Engineer: The target is a bacterial protein of the nuclear transport factor 2 family.

Target sequence: MKLQNVFIGVLCLACFTTVQAQSDKEQVQAAILDYVEGIYEVQPERIKRSVHPQLMKKGFWRPQDQSAYKDETVMTFDQLVELAGKWNAKGWLPEDAPKEIEIYDVLDKTAVAKLTAYWGVDYFHLAKYDDKWMITNVLWQSLPAQEKVAQND

Starting minibinder, 69 residues: GIAALKAALQRVMSEYMYVQMLTVIHAGSSDELRDALARRDDELFAEYLSLKRQLRAAFEAGGSDETVS

Co-folded model of the target and the binder:
């Protein structure tokens, strides 16, 4: 009668498999959520755990009352971590600010996704390092002109 | 109107984020540039507070956003 030892072993394995059941797609979504919520909620540690230290981040900003985008900005990982601690430090971001995540593809080692946030659209590349998905590239822009009427103010 | 105030608020927030990014990127730049960014930060904060007050006042005066009730 060795059923008791087998049952205990099976229970331990089930606990481990349950804890490790998060899919690649779920991990990619969690990393992007850490990114946007890290900035919204002033939690730079969420950037540190979701973004690769060799981040390549660049983008384009346009004032909503102008037709032209400003010159490209480039940010390093350390600069993004600092920005996450400052951007909403005054706490004036609406609680319903968008966090719309669209995951376009998830392969064994790489993924492509889009975030629509209060500041605009972020296109992400992610990669998996030691079973952890991390953001490696951000190419972003502030929102394009939605309609000609919005541009004329 | 409320729509125009909301649009102005989005514009202010968008520029505020841009100013925060520039401030971080240019931390080692000239005093003149850093001071200009700090001044713009203050202006945007004041504009934000003004717009929030105007929105609050417009919602309270308009109370009719309760289209179902």
């Amino acid at each position: 009668m060795k059923l008791q030892n087998v049952f205990i072993g099976v229970l331990c394995l089930a606990c481990f498999t349950t804890v490790q059941a998060q899919s690649d797609k779920e991990q990619v979504q969690a990393a992007i959520l850490d990114y946007v919520e890290g900035i919204y909620e002033v939690q730079p540690e969420r950037i540190k755990r979701s973004v690769h230290p060799q981040l390549m981040k660049k983008g384009f900003w346009r004032p909503q009352d102008q037709s032209a985008y400003k010159d490209e900005t480039v940010m390093t990982f350390d600069q993004l971590v600092e920005l996450a601690g400052k951007w909403n430090a005054k706490g004036w971001l609406p609680e319903d600010a968008p966090k719309e995540i669209e995951i376009y593809d998830v392969l064994d080692k790489t993924a492509v996704a889009k975030l629509t946030a209060y500041w605009g659209v972020d296109y992400f590349h992610l990669a998996k390092y030691d079973d952890k998905w991390m953001i490696t590239n951000v190419l972003w822009q502030s929102l394009p002109a939605q309609e000609k009427v919005a541009q004329n103010d | 109107g409320i729509a125009a105030l909301k649009a102005a608020l989005q514009r202010v927030m968008s520029e505020y984020m841009y100013v925060q990014m520039l401030t971080v990127i240019h931390a080692g730049s000239s005093d003149e540039l850093r001071d200009a960014l700090a001044r713009r930060d203050d202006e945007l904060f004041a504009e934000y507070l003004s717009l929030k007050r105007q929105l609050r006042a417009a919602f309270e005066a308009g109370g009719s956003d309760e289209t179902v009730s």

Where is the site?

Analyst: It spans the target's aromatic Trp61, Trp87, Trp92, Tyr118 and Trp140, and a patch around Thr73, Met75 and Leu83. The binder's first helix supplies most contacts, supported by the second. These structures and all effects on binding are model predictions, with no assay behind them.

Engineer: Call the best design so far the template. What does Q20V do in the first helix?

Analyst: It is predicted to be advantageous and becomes the template. Glutamine lies against the target's Trp87, whereas valine meets Lys86. A compact nonpolar group may suit this spot, though the contacts don't settle why.

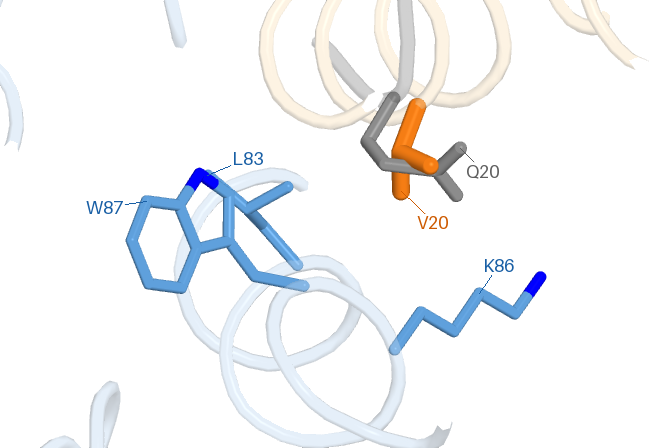
Q20V, with the old side chain gray, the new one orange, and target Leu83, Lys86 and Trp87 blue. Throughout, dashed lines are the polar contacts of just the one model drawn; only those that persist from model to model count as bonds in the text.

Engineer: And Y16E/Y48P, one in each helix?

Analyst: The pair is predicted to be severely damaging, leaving no reliable binding pose. Both tyrosines touch the target's Trp92 in the template. Losing those rings could matter, as could proline disrupting the second helix.

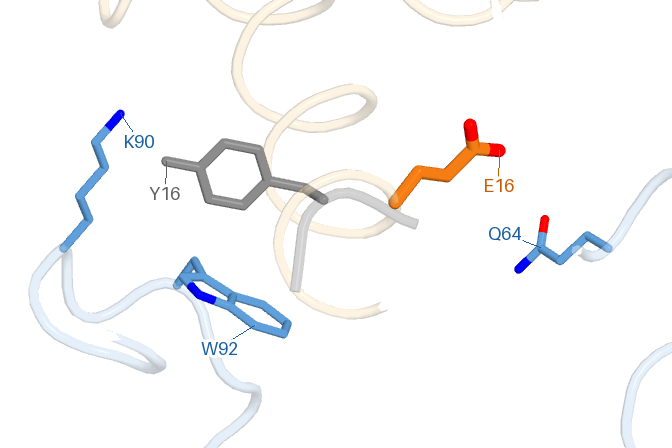
Y16E, with target Gln64, Lys90 and Trp92.

Engineer: What about E15D/V20A?

Analyst: This design is predicted to be tolerated, with no real change, so the template stays. Aspartate keeps glutamate's contact with target Trp61. Alanine gives up Lys86 and only grazes Leu83 and Trp87, suggesting valine's particular contact is dispensable.

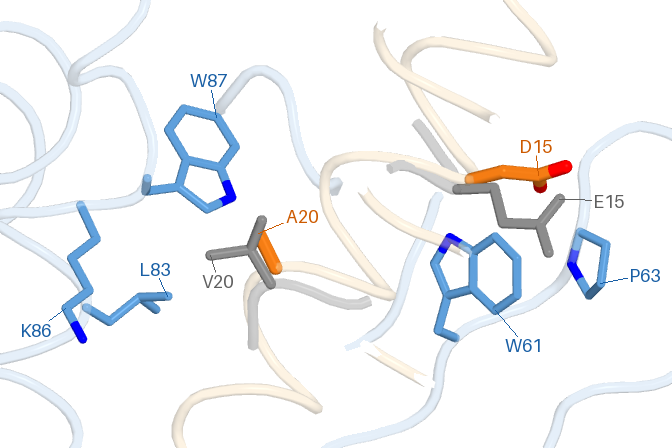
E15D/V20A, with target Trp61, Leu83, Lys86 and Trp87.

Engineer: How does I25Q fare, further along the first helix?

Analyst: It is predicted to be strongly damaging. Isoleucine covers the target's strand residues Thr73 and Met75, while glutamine instead hydrogen-bonds to the Val74 backbone. That bond apparently cannot repay the lost nonpolar packing.

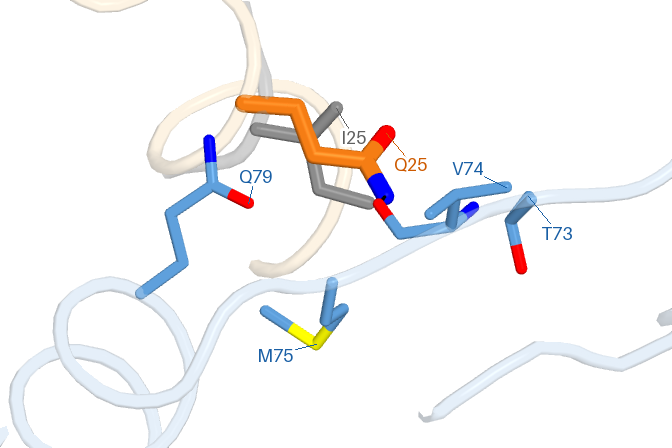
I25Q, with target Thr73, Val74, Met75 and Gln79.

Engineer: And V24L next door?

Analyst: That substitution is predicted to be damaging. Leucine retains valine's target partners Gln79, Glu82 and Leu83, and adds a backbone hydrogen bond with Gln79. Contacts shift elsewhere, perhaps to accommodate its bulk, but the cause is unclear.

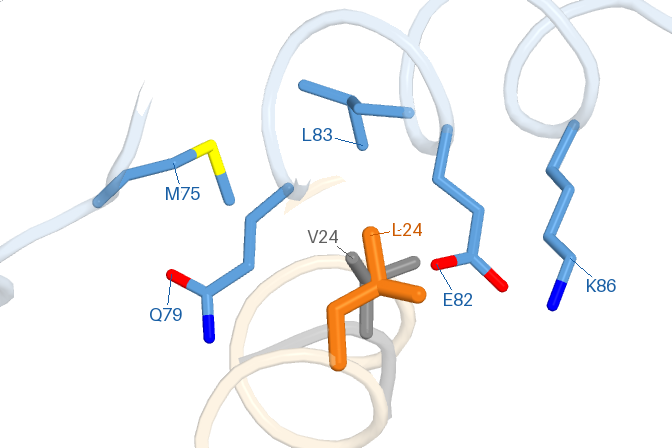
V24L, with target Gln79, Glu82 and Leu83.

Engineer: What happens with E15P/M21F?

Analyst: Together they are predicted to be severely damaging, and the binder cannot be placed with confidence. In the template, Glu15 meets target Trp61, and Met21 nestles among target Thr73, Met75, Leu83 and Trp140. Proline within the main binding helix is the likelier culprit, though it isn't isolated.

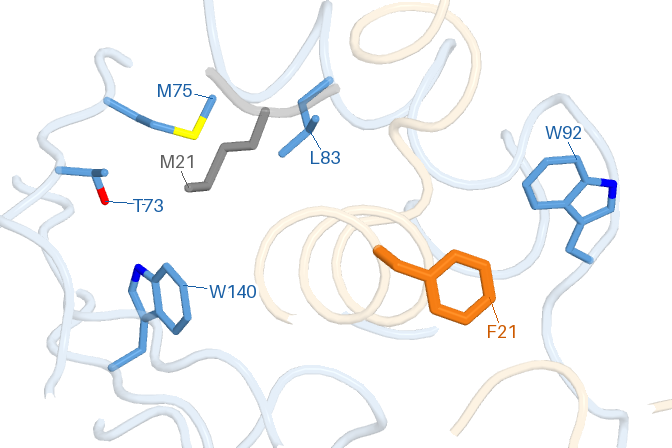
M21F laid onto the earlier design's pose, with target Thr73, Met75, Leu83 and Trp140.

Engineer: How about Q10R/V20K?

Analyst: This pair is predicted to be tolerated, without gain. Arginine, like glutamine, only brushes target Gln64, and lysine rests on Trp87 instead of Lys86. Binder position 20 seems to accept varied side chains.

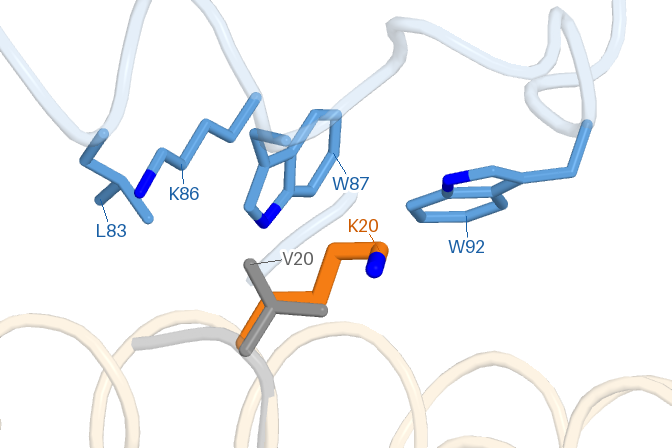
V20K, with target Leu83, Lys86 and Trp87.

Engineer: What does M13R do in the first helix?

Analyst: It is predicted to be advantageous and joins Q20V in the template. Arginine preserves methionine's packing against target Trp92 and Tyr118, reaches Pro94, and hydrogen-bonds to the Trp92 backbone. Its long stem and polar tip plausibly suit this loop.

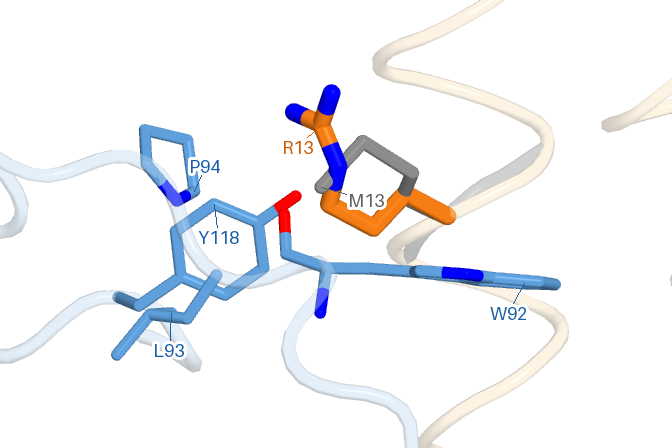
M13R, with target Trp92, Pro94 and Tyr118.

Engineer: And R13L at that same position?

Analyst: Leucine is predicted to be tolerated, about level with arginine, which stays. It keeps target Trp92 and Tyr118 but loses Pro94 and the hydrogen bond. Those extra contacts therefore don't readily explain arginine's advantage over methionine.

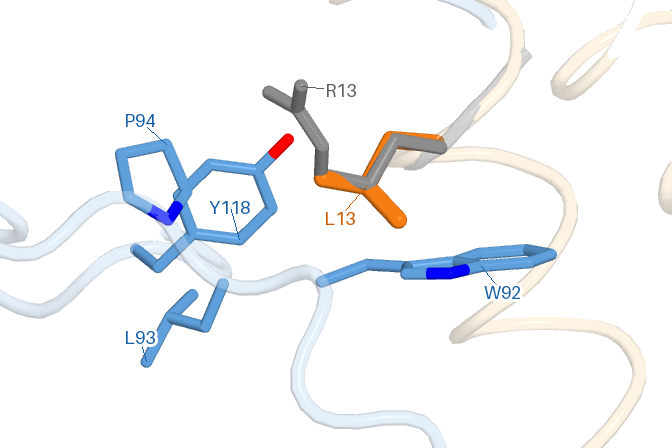
R13L, with target Trp92, Pro94 and Tyr118.

Engineer: What about I25L?

Analyst: It is predicted to be tolerated, and the template is unchanged. Leucine loses a backbone hydrogen bond with target Gln79 but still covers Thr73 and Met75. Set beside glutamine, this suggests nonpolar character matters more than exact branching.

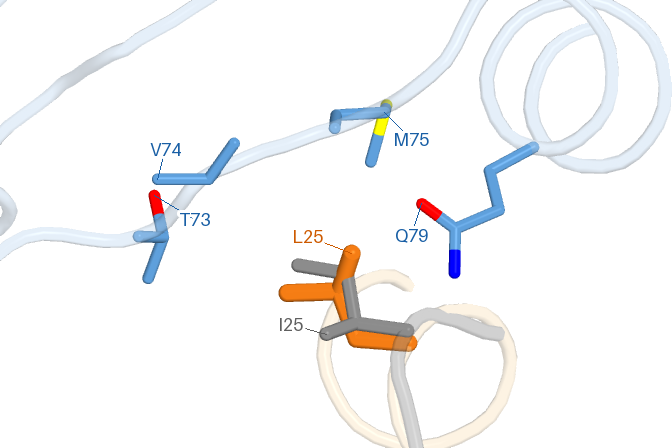
I25L, with target Thr73, Met75 and Gln79.

Engineer: How does Q10I/S14T compare?

Analyst: The design is predicted to be neutral. Isoleucine takes over glutamine's contact with target Gln64. Threonine drops serine's hydrogen bond to Trp61 and leans on Tyr118, so that bond appears replaceable.

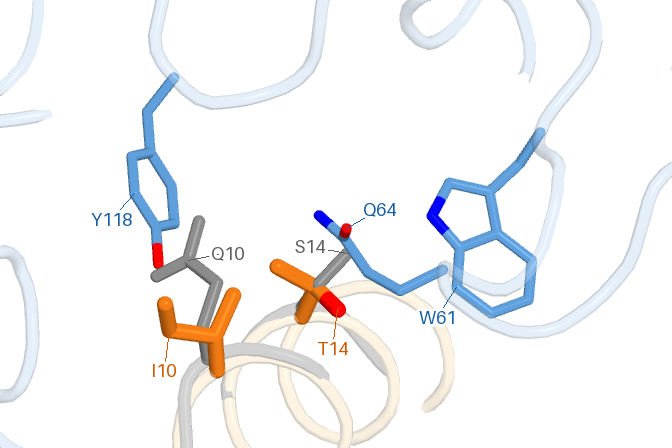
Q10I/S14T, with target Trp61, Gln64 and Tyr118.

Engineer: And E15M?

Analyst: Methionine is predicted to be tolerated, with no benefit. It lies against target Trp61 just as glutamate does, so a negative charge seems unnecessary here.

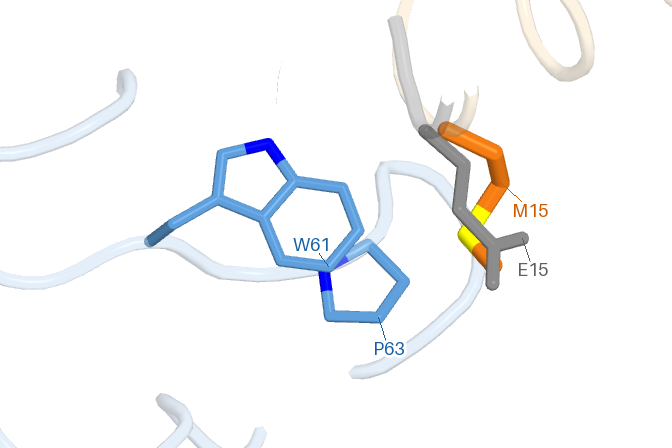
E15M, with target Trp61 and Pro63.

Engineer: What comes of Y18L/I25N?

Analyst: The combination is predicted to be damaging. Leucine keeps tyrosine's contact with target Trp61 but loses Lys70. Asparagine exchanges packing on Thr73 and Met75 for a hydrogen bond to the Val74 backbone. That echoes I25Q, although either substitution could contribute.

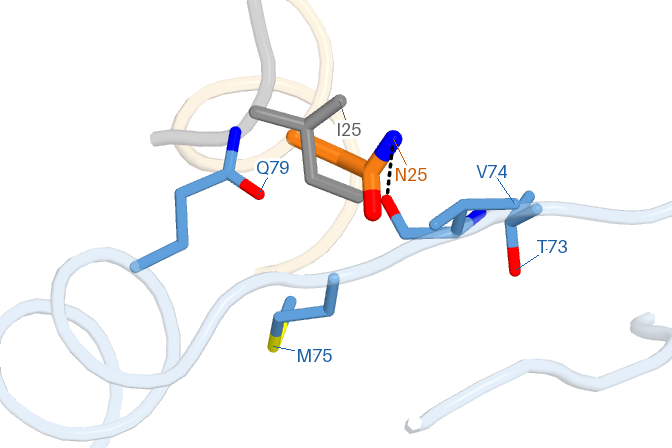
I25N, with target Thr73, Val74, Met75 and Gln79.

Engineer: What about M17G/Y48I?

Analyst: This pair is predicted to be advantageous, and both enter the template. Methionine's packing against target Trp87, Trp92, Leu93 and Tyr118 gives way to a hydrogen bond between glycine's backbone and Trp87. Isoleucine only skims Trp92, where tyrosine rests firmly. Meanwhile, binder Val20 gains contact with Trp87, and binder Tyr16 hydrogen-bonds to target Lys90. Glycine usually destabilizes helices, but here it may permit a closer fit. Neither substitution can be credited alone.

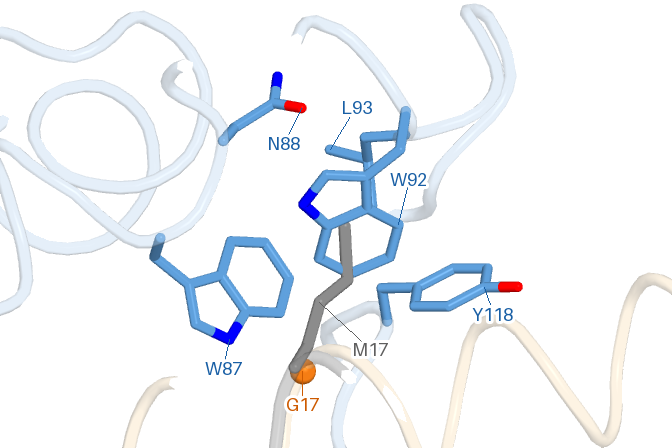
M17G, with target Trp87, Trp92, Leu93 and Tyr118.

Engineer: And M21F/V24M?

Analyst: They are predicted to be tolerated, without displacing the template. Phenylalanine keeps methionine's target partners Thr73, Met75, Leu83 and Trp140, while binder position 24 trades Gln79 for Lys86. This strengthens the suspicion that proline is the trouble in E15P/M21F.

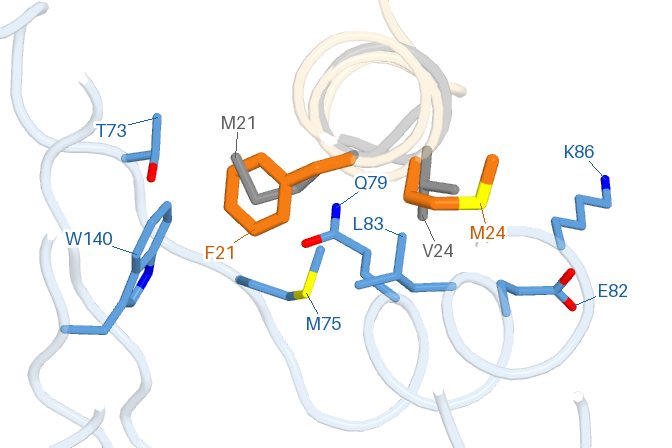
M21F/V24M, with target Met75, Glu82, Leu83, Lys86 and Trp140.

Engineer: How does R13L/G17T fare?

Analyst: That design is predicted to be damaging. Leucine again loses target Pro94 and the Trp92 backbone bond. Threonine presses against Trp87 and Trp92, without glycine's hydrogen bond. Since R13L alone is tolerated in an earlier template, added bulk at binder position 17 is the likelier cause.

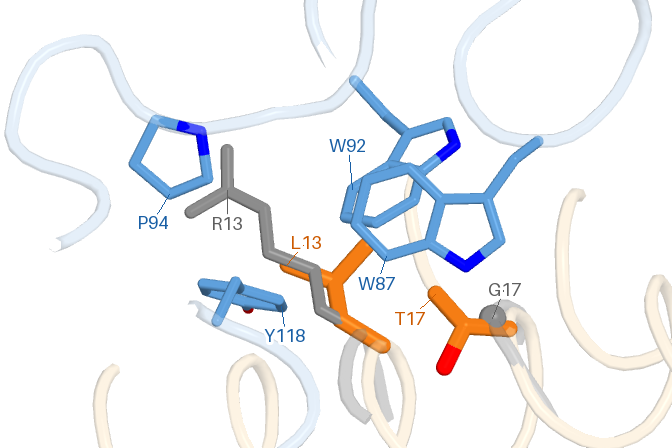
R13L/G17T, with target Trp87, Trp92, Pro94 and Tyr118.

Engineer: What does Q10R/S69N do?

Analyst: It is predicted to be tolerated, with no net change. Arginine loosens glutamine's contact with target Gln64. At the binder's tail, where serine has no steady partner, asparagine touches target Pro94 and hydrogen-bonds to Asp96 and the Glu95 backbone. Restraining a flexible end may cost what those contacts earn.

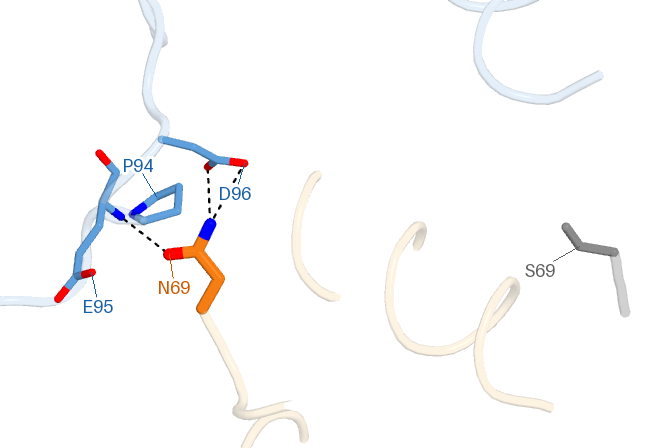
S69N, with the old binder laid onto the new pose beside target Pro94, Glu95 and Asp96.

Engineer: Which design is best overall?

Analyst: The one carrying M13R/M17G/Q20V/Y48I. It is predicted to be far better than the start, with a confidently modelled interface.

Its sequence: GIAALKAALQRVRSEYGYVVMLTVIHAGSSDELRDALARRDDELFAEILSLKRQLRAAFEAGGSDETVS

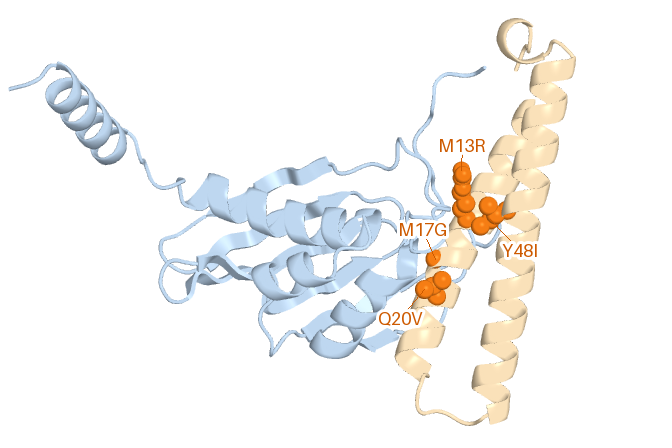
The whole final complex, with the target pale blue, the binder pale orange, and side chains that differ from the start as orange spheres.

Engineer: So what does this target want from a binder?

Analyst: The predictions favor a helix presenting nonpolar side chains to the target's Thr73, Met75, Leu83 and Trp140. On the binder, that means methionine or phenylalanine at 21, isoleucine or leucine at 25, and valine at 24, where methionine is also tolerated alongside Phe21.

Facing target Trp87, Trp92 and Tyr118, they favor arginine at 13, with leucine comparable in one background, and glycine at 17 paired with isoleucine at 48. Valine is preferred to glutamine at 20. Binder Tyr16 and Tyr18 lie against target Trp92 and Trp61 respectively and seem worth keeping, though neither is changed alone. Binder positions 10, 14, 15 and 69 look more forgiving.

The predictions argue against polar amides at 25, leucine at 24 and, less certainly, threonine at 17 and proline within either helix. An added hydrogen bond is no assurance of better predicted binding, especially when it replaces nonpolar packing.